Tuning a minibinder against a Vibrio acetyltransferase

The starting design was a helical minibinder of 68 residues, modelled against a helix and nearby loops of an acetyltransferase from Vibrio.

The target sequence, possibly one domain of the protein: MTNFKHDEDQGRYQVEVAPNQWAHLDYSAQGEVLAITHTFVPDELRGQGCGKVLMETVLKDMEASGKKVKPICSYAVVYLQRQTQWQHLLAN

The starting binder: GMSPFERFMRVLEVAKLSEEEREAARELLRRMREEGYSDREIDRVGEAVIRKVLEGYTLLEALRMLLQ

All structures and changes in binding described here came from computation, and none was checked by experiment.

The middle of the interface was largely hydrophobic. The binder's first helix set Val11 and Val14 against the target's Val77 and Val78 patch, while its third helix covered target Tyr75, Val78 and Tyr79 with Ile50, Val53 and Leu54. Around the edge, the binder made polar contacts with the target's Arg46, Gly47, Ile72 and Gln81. A script chose the substitutions, and each mutant was built on and compared with the current lead, the best design up to that point.

1. L54A was expected to hurt binding. Leu54, in the binder's third helix, had rested against target Val78 and Tyr79, and the mutant could not be placed reliably on the target. Alanine was probably too short to cover that hydrophobic surface. The starting design stayed the current lead.

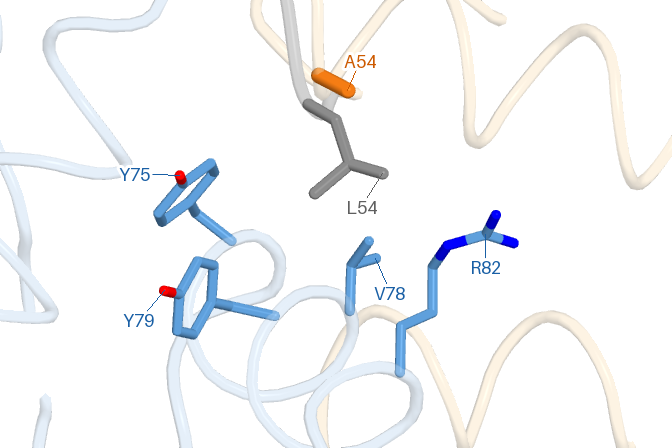
L54A overlaid on the earlier pose, with the old side chain gray, the new one orange, and target Tyr75, Val78, Tyr79 and Arg82 blue. The close-ups each come from a single predicted structure, whose polar contacts are dashed; only those that persist from model to model count as bonds in the text.

2. With E55T+E61P, predicted affinity decreased. Binder Glu55 had shared a backbone hydrogen bond with target Gly47, and binder Glu61 a salt bridge with target Arg46. Proline removed that charge partner and may have disturbed the fourth helix, but the mutant's position was uncertain and neither substitution could be blamed alone.

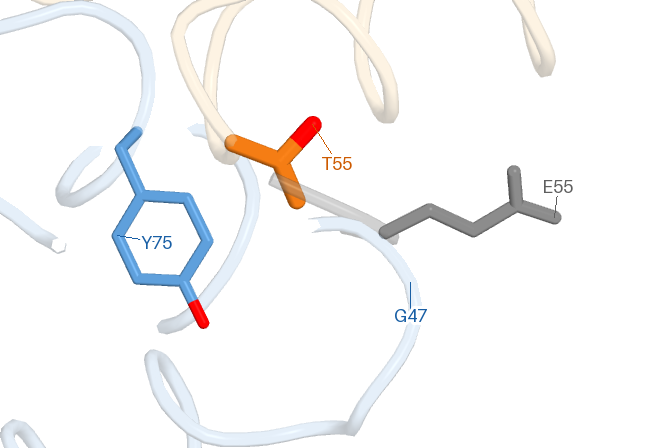
E55T overlaid on the earlier pose, near target Gly47 and Tyr75.

3. A15V+L59D ranked worse. The binder's Ala15, in a loop, and Leu59, in the fourth helix, had both touched target Ser74. No dependable complex emerged, so crowding by valine and the cost of burying aspartate remained only possible explanations.

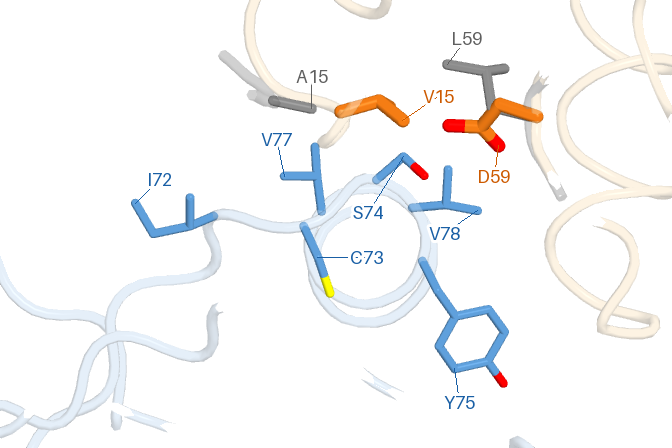
A15V+L59D superimposed on the earlier pose, with target Ser74 and its neighbors.

4. R7E+Y57D made a poorer predicted binder. Binder Arg7 had hydrogen-bonded through its backbone to target Gln81, close to target Arg82, and binder Tyr57 had leaned on target Arg46. Acids might seem to suit those target arginines, yet the mutant found no clear binding position. Lost packing may have outweighed any charge attraction.

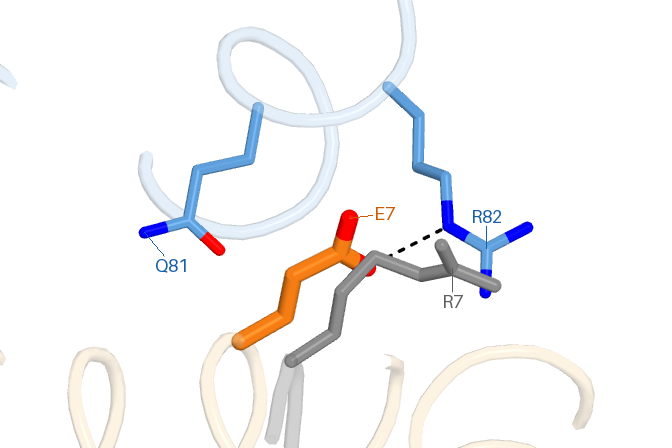
R7E beside target Gln81 and Arg82.

5. I42K was expected to enhance affinity greatly, and the mutant became the current lead. Neither isoleucine nor lysine at this position in the binder's third helix made lasting contact with the target, so the contacts did not explain the gain.

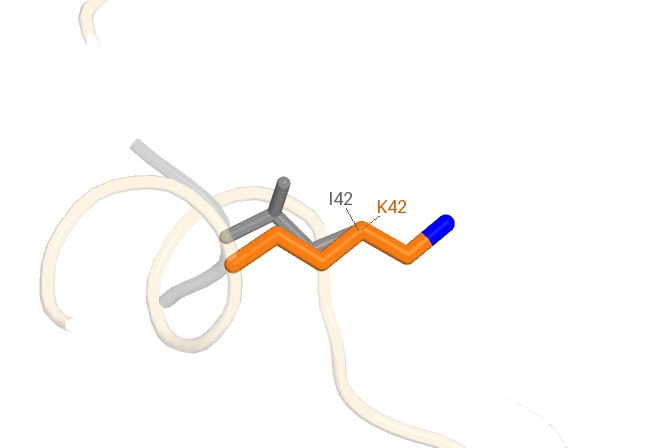
I42K, with no target residue near enough to draw.

6. R7S+Y57Q left predicted affinity about the same and was not kept. Binder Ser7 retained the backbone hydrogen bond to target Gln81 but lost the packing there, and binder Gln57 let go of target Arg46. Neither original side chain seemed essential in this setting, although opposing effects could have cancelled.

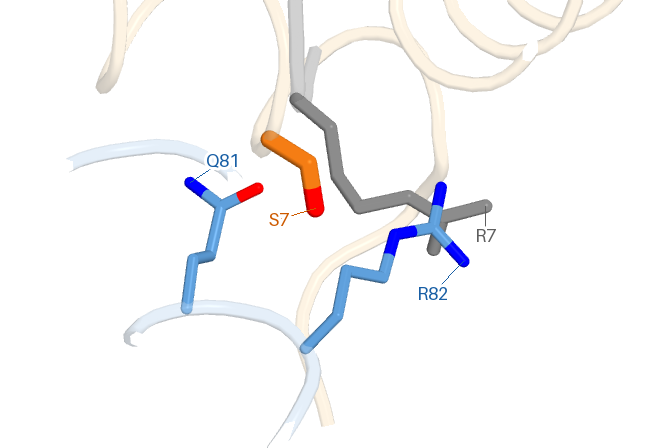
R7S beside target Gln81 and Arg82.

7. E61K was expected to reduce affinity and was dropped. Glutamate in the binder's fourth helix had formed a salt bridge with target Arg46, whereas lysine found no stable partner. As a lone substitution, this was good evidence that a negative charge suited that edge of the site.

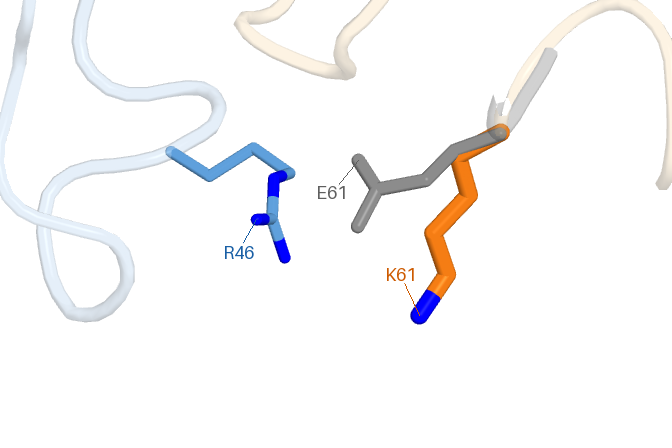
E61K with target Arg46.

8. V14L ranked about level with the current lead, so valine stayed. Leucine in the binder's first helix still met target Val77, but neighboring binder Ala15 lost its contact with that residue. The extra carbon apparently rearranged the packing without improving it.

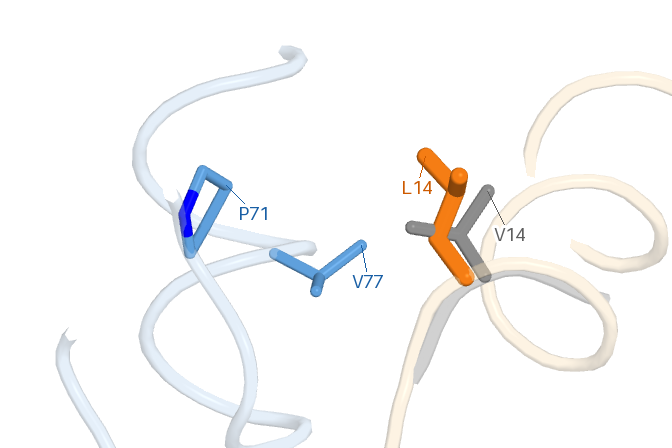
V14L near target Pro71 and Val77.

9. For R7E+K16E, predicted affinity decreased sharply. Binder Lys16 had lain against target Ile72, their backbones hydrogen-bonded, while binder Arg7 had engaged target Gln81. With both charges reversed, the binder had no reliable placement. Both mutants carrying Glu7 had now fared badly, though each included another substitution.

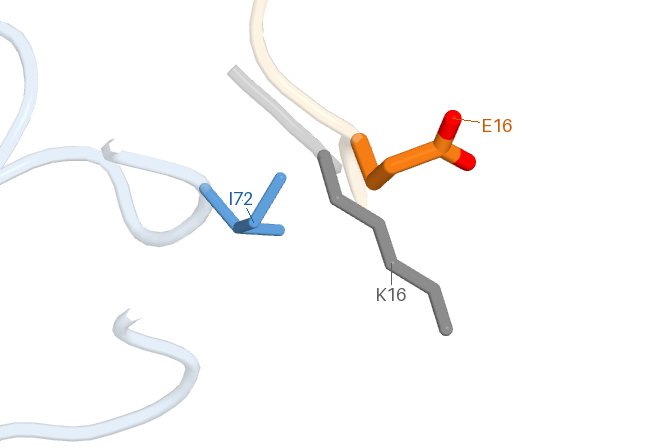
K16E overlaid on the earlier pose, beside target Ile72.

10. A15D+V53L gave a much poorer predicted binder. Binder Ala15 had nestled against target Ser74 and Val77, and binder Val53 against target Tyr75 and Val78. A partly buried charge or a longer side chain could have upset this close fit, but the modelled complex was too uncertain to tell.

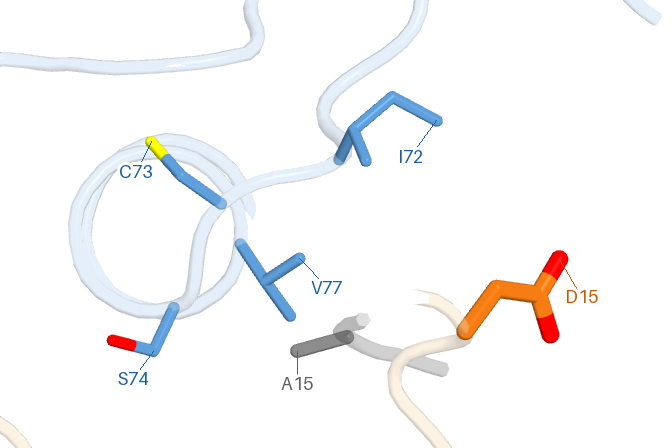
A15D superimposed on the earlier pose, among target Ile72, Cys73, Ser74 and Val77.

11. K16H+I50W made little difference to predicted affinity and was set aside. Histidine preserved the backbone bond and packing with target Ile72, while tryptophan kept target Val78 and reached target Arg82. Elsewhere, binder Arg7 gained contact with Arg82, binder Glu47 formed a salt bridge to it, and binder Glu21 hydrogen-bonded to target Ser74. However, binder Leu54 lost touch with Val78 and Arg82, so gains and losses may have balanced.

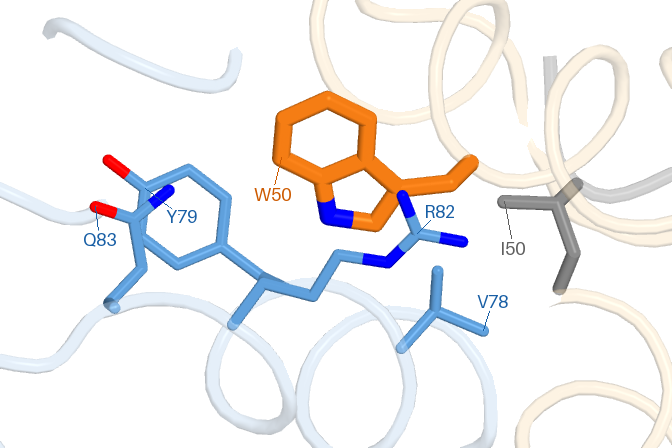
I50W with target Val78, Tyr79, Arg82 and Gln83.

12. V14W+Y57Q ranked far worse. The binder's Val14 and Tyr57 had touched target Val77 and Arg46, respectively, and the mutant lacked a convincing bound arrangement. Y57Q had been tolerated alongside R7S, which suggested that tryptophan was too bulky where leucine had fitted, though V14W was never tried alone.

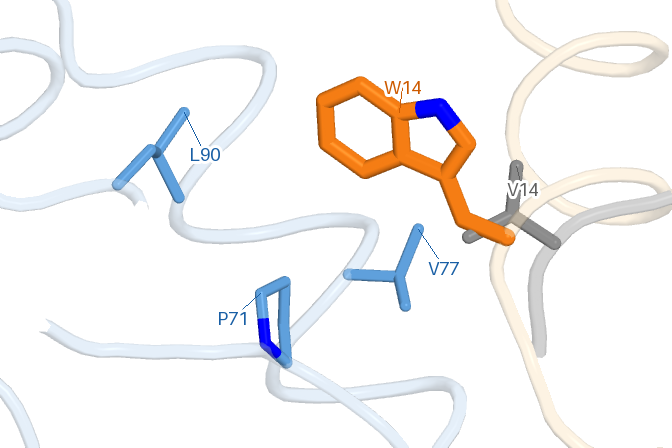
V14W overlaid on the earlier pose, near target Pro71, Val77 and Leu90.

13. With E13K+K16R, predicted affinity increased, and both joined I42K in the current lead. In the binder's loop, Arg16 kept the backbone bond and packing with target Ile72 and added a hydrogen bond to the backbone of target Thr37. Binder position 13 made no persistent target contact before or after. Arginine's longer reach was a plausible cause, but the charge reversal in the first helix could also have contributed.

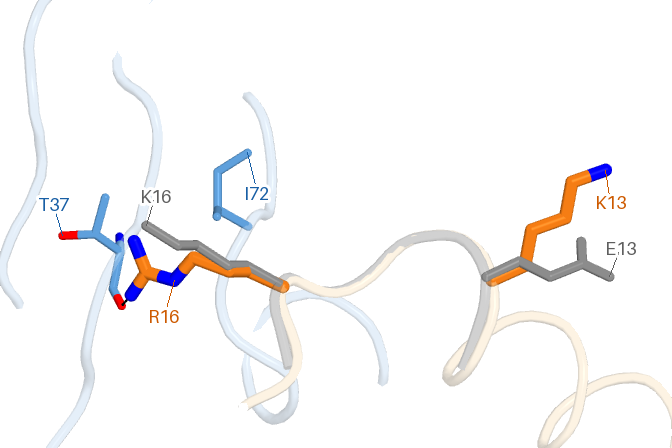
E13K+K16R with target Thr37 and Ile72.

14. R10L+E55W was expected to hurt binding badly and was rejected. Binder position 10 only grazed target Gln81 either way, and binder Trp55 retained the backbone bond and packing with target Gly47. Binder Leu54 even gained contact with target Tyr79. The contacts did not account for the loss, though placing hydrophobic groups at these previously charged positions may have been costly.

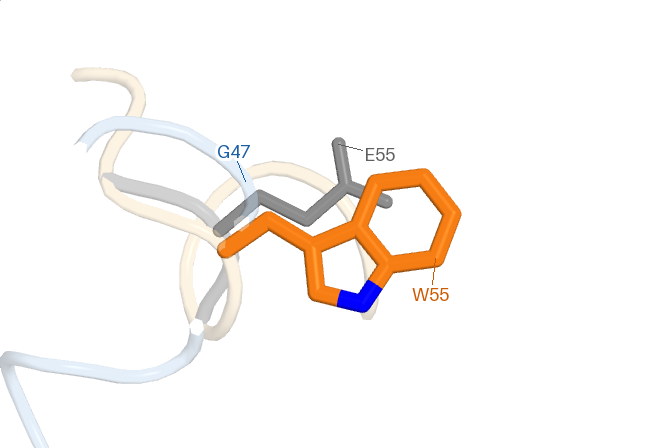
E55W beside target Gly47.

15. R7Q+L66Q ranked far better and became the current lead. Binder Gln7 kept its hold on target Gln81 and hydrogen-bonded to target Arg82, where arginine had brought a like charge close. Binder Glu47 gained a salt bridge to Arg82, binder Arg10 hydrogen-bonded to Gln81, and binder Leu54 traded contact with Arg82 for target Tyr79. Position 66, in the binder's fourth helix, had no consistent target contact in either form. Relief of repulsion was an appealing explanation, but the gain belonged to the pair.

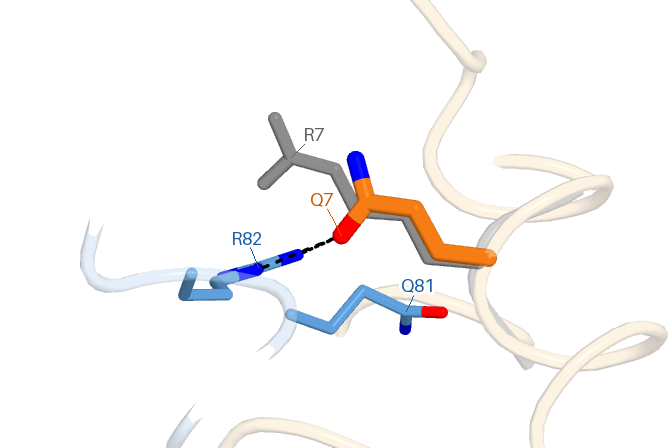
R7Q beside target Gln81 and Arg82.

16. A15Y+E61D was expected to reduce affinity greatly and was not kept. Binder Tyr15 still touched target Ser74 but exchanged target Val77 for Cys73. Next door, binder Arg16 lost its backbone bond and packing with target Ile72, and binder Arg10 also lost its hydrogen bond to target Gln81. Binder Asp61 failed to maintain the salt bridge with target Arg46. Tyrosine may have displaced the loop, and aspartate may have been too short despite its charge.

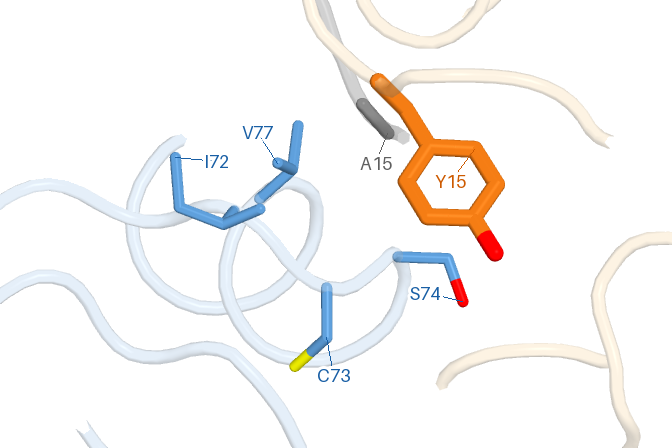
A15Y among target Ile72, Cys73, Ser74 and Val77.

The best design overall carried R7Q+E13K+K16R+I42K+L66Q. It was a far better predicted binder than the start, and its interface was modelled with confidence.

Its sequence: GMSPFEQFMRVLKVARLSEEEREAARELLRRMREEGYSDREKDRVGEAVIRKVLEGYTLLEALRMQLQ

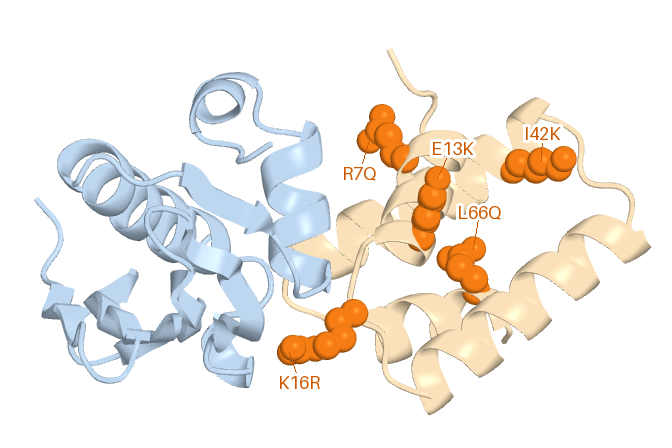
The final complex, with the target pale blue, the binder pale orange, and side chains that differ from the start as orange spheres.

The predictions favored a compact hydrophobic face over the target's Tyr75, Val77, Val78 and Tyr79, supplied by binder Val11, Val14, Ile50, Val53 and Leu54, with little Ala15 and Leu59 beside target Ser74. Shortening Leu54 was expected to hurt, and no mutant that enlarged a residue on this face ranked better.

At the rim, they favored polar side chains with suitable reach and charge: the binder's Glu61 for target Arg46, its neutral Gln7 and acidic Glu47 for target Arg82, and its Arg16 for target Thr37 and Ile72. Backbone bonds from binder positions 7, 16 and 55 completed the fit. Lysine at binder position 42 was strongly favored too, for reasons the interface did not reveal.

The clearest things to avoid were trimming binder Leu54 and reversing the charge of binder Glu61. On the weaker evidence of paired substitutions, the predictions also argued against larger residues at binder position 15, tryptophan at 14 or 55, acids at 7, 16 or 59, and proline or the shorter aspartate at 61.